The target is NapF, a bacterial ferredoxin-type protein, and the binder is a nanobody of 117 residues.

Target sequence, possibly one domain of the protein: MPNSGSSPFRPPWSVPEIDFIDLCDGCGHCITACPDKLIVVGRGKLPRMDFSRGGCDFCMACVSACKTGALVEAVQSDQLPWKIKALIQPGCLSLQAVICRSCGEVCDERAIRFTPEPGGVARPSLSTDSCTGCGACFSVCPIQAVTLSSTNEPRNQAA

Starting nanobody: EVQLVESGGGLVQTGGSLRLSCTASGSSISLYNMGWYRQVPGTQYELVAGISRKGSIGYEDSVKGRFTISRDNAKNTLYLQMNSLKPEDTGMYYCAGFSYRTLRRSWGQGTQVTVSS

The predicted pose of the binder on its target:
């Protein structure tokens, strides 16, 4: 189970996991369609994201390739593509006073900001409200101190 | 907030061609994943062609080889060249921009494409 969390991340615009397992037939069309090759074969032939390869551009190629409805865009709603968010863990080089800004430089949404510290290295902070969960910061972190998580657990949905 | 206006639709015979344009104002299209959607009355919207901020292009299977999406960032305009048109291509065509910041789409008003037998 080599993923960064206990659950795999499904491609953007996936239906809830219980329905995804029932709908996806493992055809692999989404894997072939992703121009950045971020979707790989997971357990049971079900697709999962591999953010070590880069960040998702939300281009929808995978949704267009999906024939079963496991990936589907609700065009008339403000449906989010997923609930994935990045987290900066305490092992971050900048939090240990080593200069690094890699995650901030790739964050197009400017959800990661570096705040100057007296006599030291600027400290990163991440705004979860601004984070799209694209994963670009995960792939560029040299010590893997950036992690990704999702609120697939029902309590965030019920809140 | 980007505003989008489509043009170029019309009536054409099977096998004909049309070129759709989508002119944007209020923001640069270079900041958006841009796409063309179509809807036949009584059906869901379908993404016909898309071009990401980074230039990645994707097409619906039924239009591959016949349609070409492109953009001109200097003119702030998105294009869809539609060749070898078929009656099943008939529908209302919409330009849309997907914002990374809000994770929402901005839509144009649509332009009708009708392909006669």
């Amino acid at each position: 189970m080599p993923n960064s969390g206990s659950s795999p991340f499904r491609p953007p615009w996936s239906v809830p996991e219980i329905d995804f397992i029932d709908l996806c037939d493992g055809c692999g069309h989404c894997i072939t369609a992703c121009p950045d090759k971020l979707i790989v074969v997971g357990r049971g032939k079900l697709p999962r994201m591999d953010f070590s390869r880069g960040g998702c551009d939300f281009c929808m190629a995978c949704v267009s390739a999906c024939k079963t409805g496991a990936l589907v865009e609700a065009v008339q709603s403000d449906q989010l593509p997923w609930k994935i968010k990045a987290l900066i863990q305490p092992g971050c080089l900048s939090l240990q006073a080593v200069i690094c800004r890699s995650c901030g430089e790739v964050c197009d949404e400017r959800a990661i900001r570096f705040t100057p510290e007296p006599g030291g290295v600027a400290r990163p902070s991440l705004s979860t409200d601004s984070c799209t969960g694209c994963g670009a910061c995960f792939s560029v972190c040299p010590i893997q101190a950036v992690t990704l998580s999702s609120t697939n657990e029902p309590r965030n949905q019920a809140a | 907030e980007v505003q989008l206006v489509e043009s170029g639709g019309g009536l054409v015979q099977t096998g004909g061609s049309l070129r759709l344009s989508c002119t944007a104002s209020g923001s640069s299209i270079s900041l958006y994943n841009m796409g063309w959607y179509r809807q036949v009355p009584g059906t869901q919207y379908e993404l016909v062609a898309g071009i990401s901020r980074k230039g990645s292009i994707g097409y619906e299977d039924s239009v591959k080889g016949r349609f070409t999406i492109s953009r001109d960032n200097a003119k702030n305009t998105l294009y869809l060249q539609m060749n070898s048109l078929k009656p099943e291509d008939t529908g209302m065509y919409y330009c849309a921009g997907f914002s990374y910041r809000t994770l929402r789409r901005s839509w144009g008003q649509g332009t009708q494409v009708t392909v006669s037998s």

The site consists mostly of loops, where acidic residues such as D57, E73 and D108 mix with hydrophobic ones such as W13, F58, M60 and L80. Both chains are numbered sequentially, without antibody numbering. All structures and outcomes here are computed, not measured. Each round mutates the nanobody and compares the result with the incumbent, the best design so far.

Round 1 makes L103→F in CDR3, where the leucine rests against the target's L80, P81 and T132. The variant is predicted to bind worse and has no reliable placement. A rigid aromatic ring may fit this patch less well than a branched leucine.

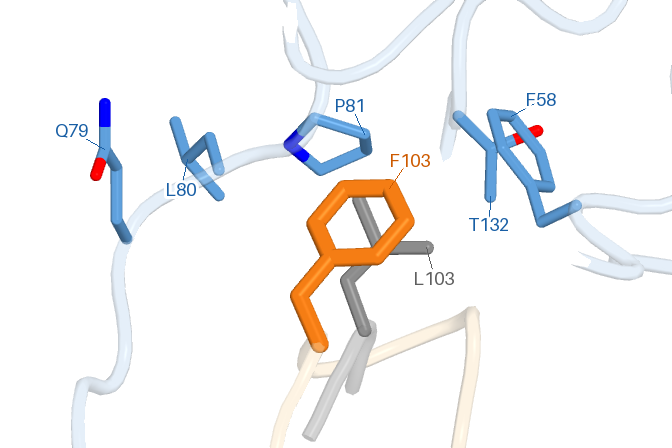
L103→F near target F58, L80, P81 and T132, with the old side chain gray, the new one orange and target residues blue. Only one of the repeated predictions is pictured each time, with dashes for its possible hydrogen bonds; a bond that most other predictions lack is treated as absent in the text.

In CDR2, S56→R replaces a serine lying against the target's P35. The modelled interaction gets weaker, and the pose becomes uncertain. Despite acidic target residues nearby, there may be too little room for arginine.

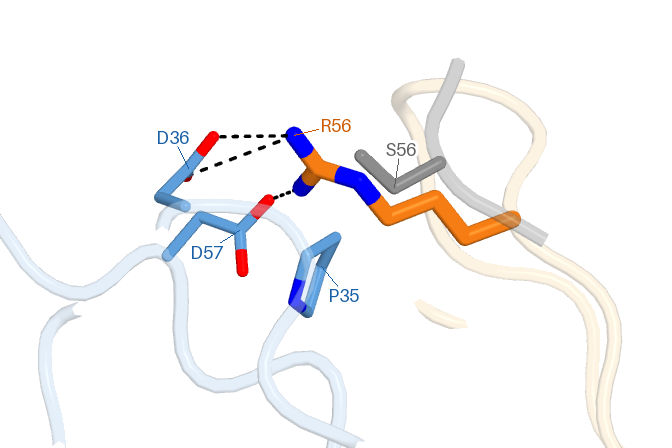
S56→R beside target P35, D36 and D57.

R104→T changes a CDR3 arginine that forms a salt bridge with the target's D78. This is predicted to impair binding, and no dependable complex emerges. Threonine cannot make that bridge, though its loss may not be the whole cause.

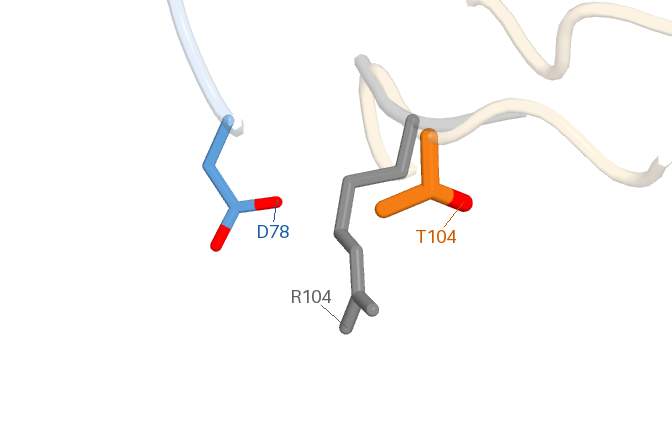
R104→T with target D78.

The CDR2 serine mutated in S52→N hydrogen-bonds to the target's D57. The modelled interface deteriorates, leaving the nanobody's position in doubt. Asparagine can also donate hydrogen bonds, so its longer reach may be the difficulty.

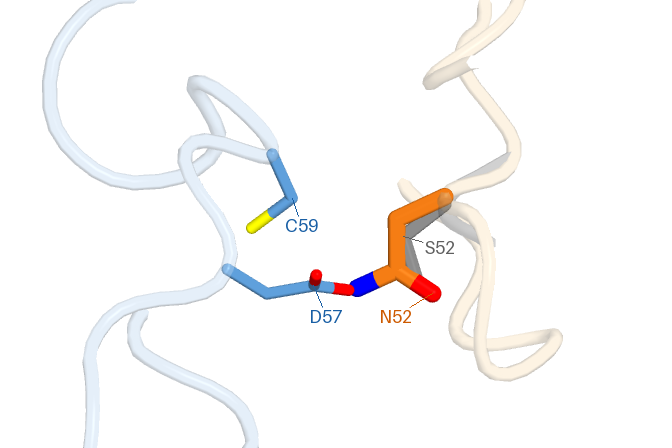
S52→N overlaid on the incumbent's pose, near target D57 and C59.

R105→K alters a CDR3 arginine that both lies against the target's E73 and forms a salt bridge with it. Predicted binding is about the same, so the incumbent stays. Lysine keeps the bridge without the packing, which suggests that charge matters most here.

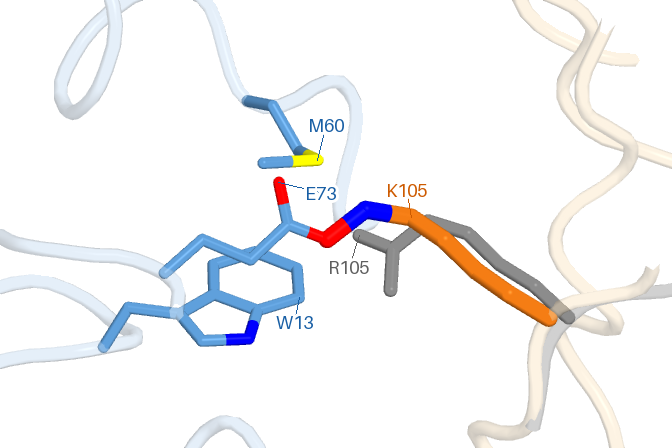
R105→K among target W13, M60 and E73.

R105→S puts a short, neutral side chain in place of the same partner of target E73. The design is predicted to bind worse and cannot be docked with confidence. Serine probably lacks the charge and reach that arginine and lysine share.

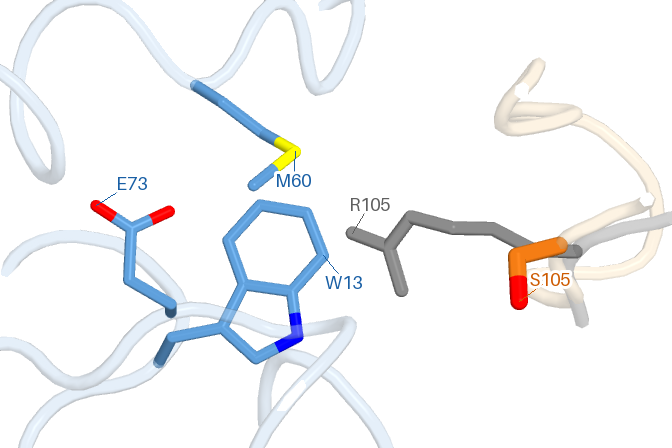
R105→S with target W13, M60 and E73.

With L103→M, the leucine touching target L80, P81 and T132 becomes a flexible, unbranched residue. The modelled interaction gets weaker, with no settled pose. Methionine and phenylalanine are both hydrophobic, so leucine's particular shape seems to count.

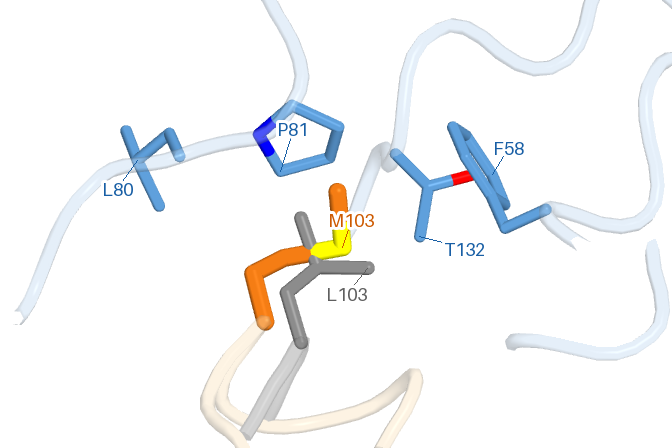
L103→M against target F58, L80, P81 and T132.

S52→P returns to the serine that hydrogen-bonds to target D57. The modelled interface is about as good as before, and the mutation is not kept. Proline meets the target's C59, while binder L47, S56 and R105 lose their packing on M60, P35 and E73, respectively. The hydrogen bond appears dispensable if the replacement is compact.

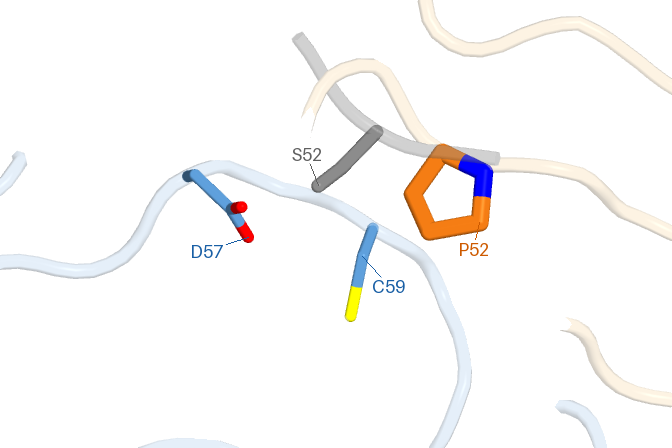
S52→P beside target D57 and C59.

S56→K places lysine where serine touches the target's P35. The mutation is predicted to impair binding, and no trustworthy arrangement is found. As with arginine, a long, positive side chain seems unsuited to this spot.

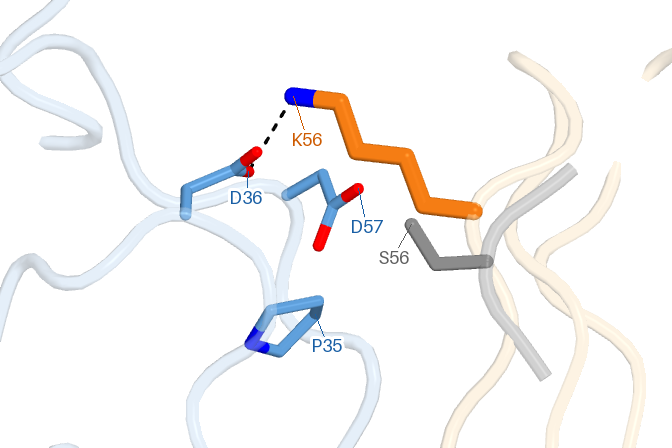
S56→K near target P35, D36 and D57.

R53→Y exchanges the CDR2 arginine that pairs with the target's D108. The modelled interface deteriorates and the docking is unclear. Tyrosine offers a hydroxyl but no positive charge, so the missing salt bridge is a likely cause.

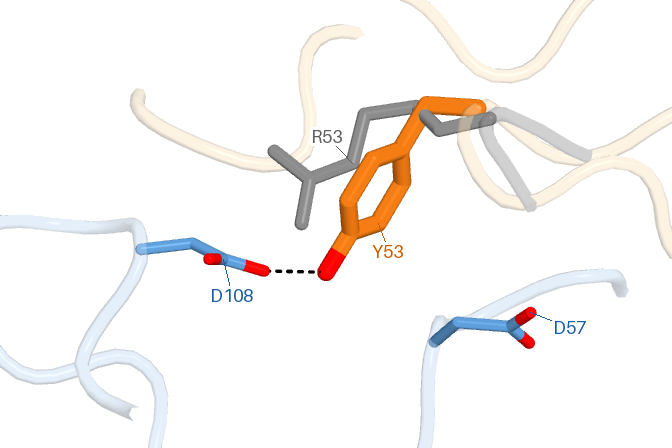
R53→Y with target D57 and D108.

In CDR3, F98→N removes a ring that sits against the target's W13 and F58. Predicted binding hardly changes, and the incumbent stands. The pose shifts, and asparagine hydrogen-bonds to the backbone of target F58. Binder N33 loses its own bond to that backbone but touches C59, binder L47 moves from M60 to A61, and binder Y45 leaves V75. The new contacts seem to balance the lost ones.

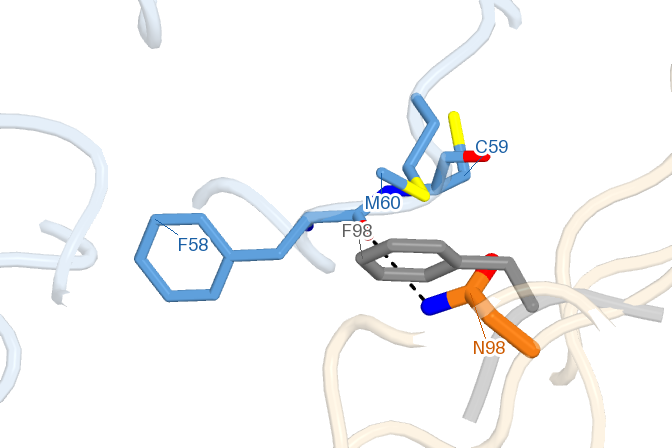
F98→N near target F58, C59 and M60, with the old binder overlaid on the new pose.

Y100→A trims a CDR3 tyrosine that presses against the target's D57, F58 and E109. The variant is predicted to bind far better and becomes the incumbent. Alanine only grazes those residues and T132. Elsewhere, binder N33 gains contact with C59 and binder K54 forms a salt bridge with D36, although binder R101 comes close to the like-charged target R110. The tyrosine may have been crowding the interface, so a residue with many contacts is not necessarily helping.

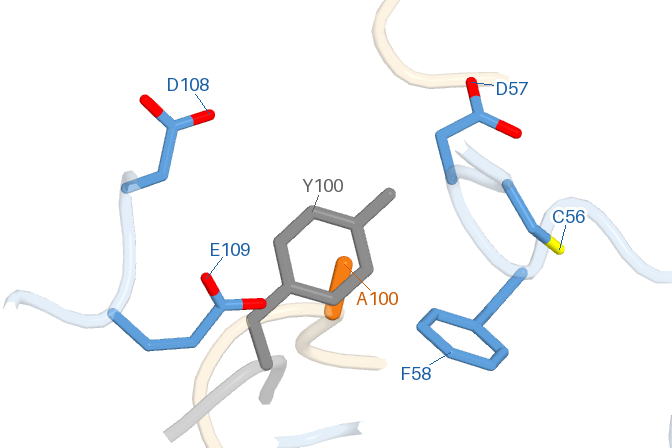
Y100→A among target D57, F58, D108 and E109.

L103→M is now tried with A100 in place, where the leucine touches target F58 as well as L80, P81 and T132. The modelled interaction gets much weaker, and the pose is unreliable. The apparent preference for leucine's shape holds in both backgrounds.

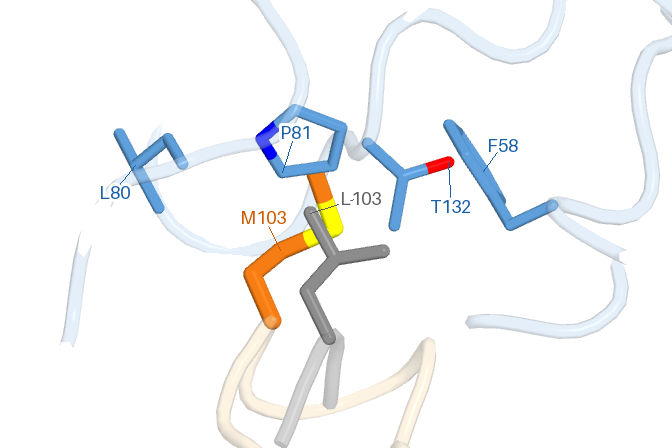
L103→M in the A100 design, with target F58, L80, P81 and T132.

F98→I substitutes a branched aliphatic side chain for the ring lying on target W13 and F58. This is predicted to impair binding severely, with no credible placement. Isoleucine may fail because it supplies neither a flat ring nor asparagine's hydrogen bond, though asparagine was tested in the earlier background.

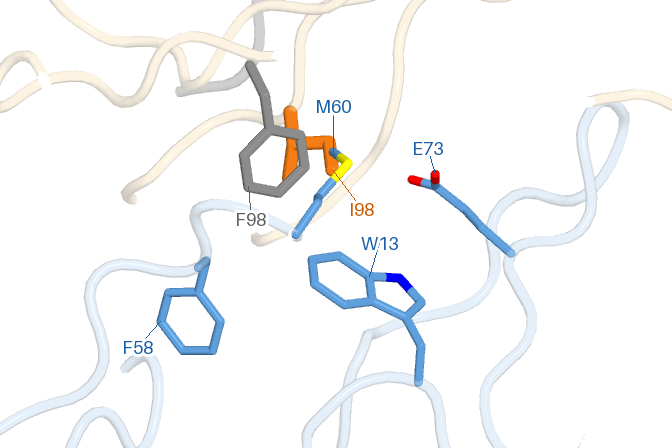
F98→I near target W13, F58, M60 and E73.

R101→Y replaces the CDR3 arginine that contacts the target's E109 and sits near its R110. The modelled interaction is essentially as strong as before, so arginine stays. Tyrosine lies against D108 and E109, and binder K54 gains contact with D57. Any relief from repulsion may be offset by losing a positive charge beside two acids.

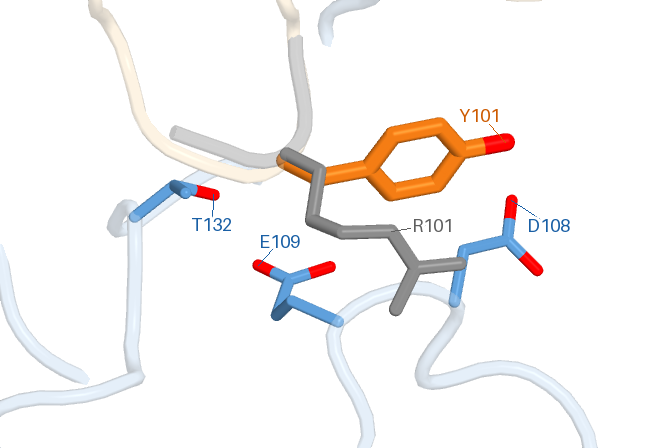
R101→Y with target D108, E109 and T132.

R104→S changes an arginine that has no persistent target contact in the current incumbent. The design is predicted to bind far worse and has no well-defined pose. Direct contacts do not explain this. Since threonine also fared poorly, arginine may support the loop's shape or a general attraction to the acidic surface.

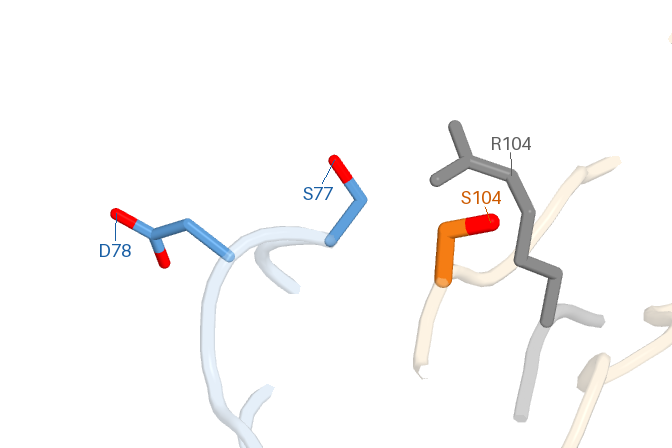
R104→S near target S77 and D78.

R105→D reverses the charge of the residue bridging to target E73. The modelled interface deteriorates sharply, and the complex is left uncertain. Aspartate would be expected to repel the glutamate, in keeping with the results for lysine and serine.

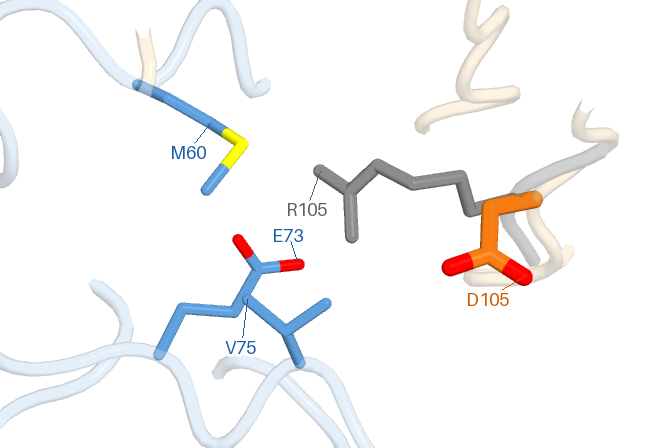
R105→D overlaid on the incumbent's pose, with target M60, E73 and V75.

G58→F adds a side chain at a CDR2 glycine that makes no lasting contact with the target. The modelled interaction gets much stronger, and this variant becomes the incumbent. The new ring lies across the target's C59, M60, A61 and S64. Binder F98 also gains contact with M60, and binder R101 is no longer close to R110. Phenylalanine probably covers a largely nonpolar surface that glycine left bare.

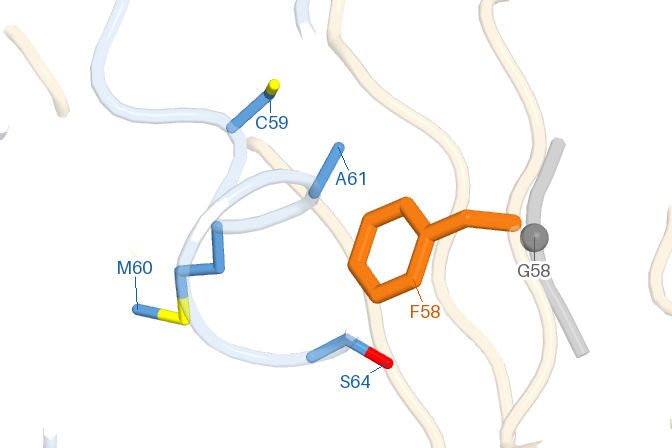
G58→F against target C59, M60, A61 and S64.

The best design overall carries Y100→A and G58→F. It is predicted to bind far better than the starting nanobody, and its interface is modelled with confidence.

Final nanobody: EVQLVESGGGLVQTGGSLRLSCTASGSSISLYNMGWYRQVPGTQYELVAGISRKGSIFYEDSVKGRFTISRDNAKNTLYLQMNSLKPEDTGMYYCAGFSARTLRRSWGQGTQVTVSS

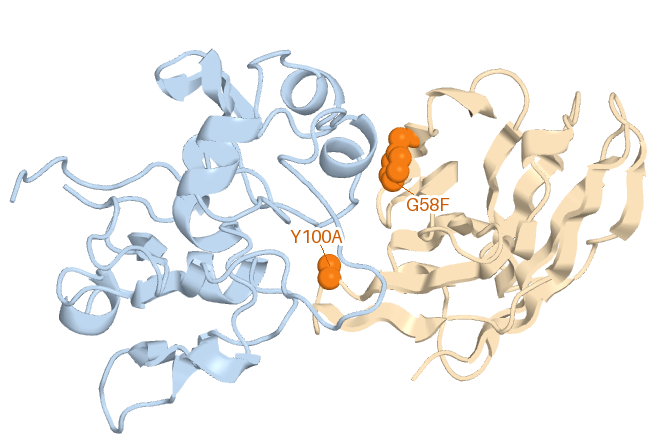
The whole final complex, with the target pale blue, the binder pale orange and the side chains that differ from the start as orange spheres.

Against this target, the predictions favor well-fitted hydrophobic contacts combined with positive charges facing the acidic loops. The binder does best with phenylalanine at 58 over target C59, M60, A61 and S64, leucine at 103 against target F58, L80, P81 and T132, and a small alanine at 100. Phenylalanine at 98 suits target W13, F58 and M60, although asparagine held level in a shifted pose.

For charge pairing, the predictions favor arginine at 53 for target D108 and arginine or lysine at 105 for target E73. Arginine is also preferred at 104, for unclear reasons, while 101 accepts tyrosine too. Other contacts in the model went untested: binder N33 bonds to the backbone of target D57 and F58, K54 and D61 pair with target D36 and K67, and framework Y37, Y45, L47 and W107 cover target M60, E73, V75 and Q76.

The predictions disfavor tyrosine at 100 or 53, long basic residues at 56, asparagine at 52, isoleucine at 98, phenylalanine or methionine at 103, small polar residues at 104, and serine or aspartate at 105.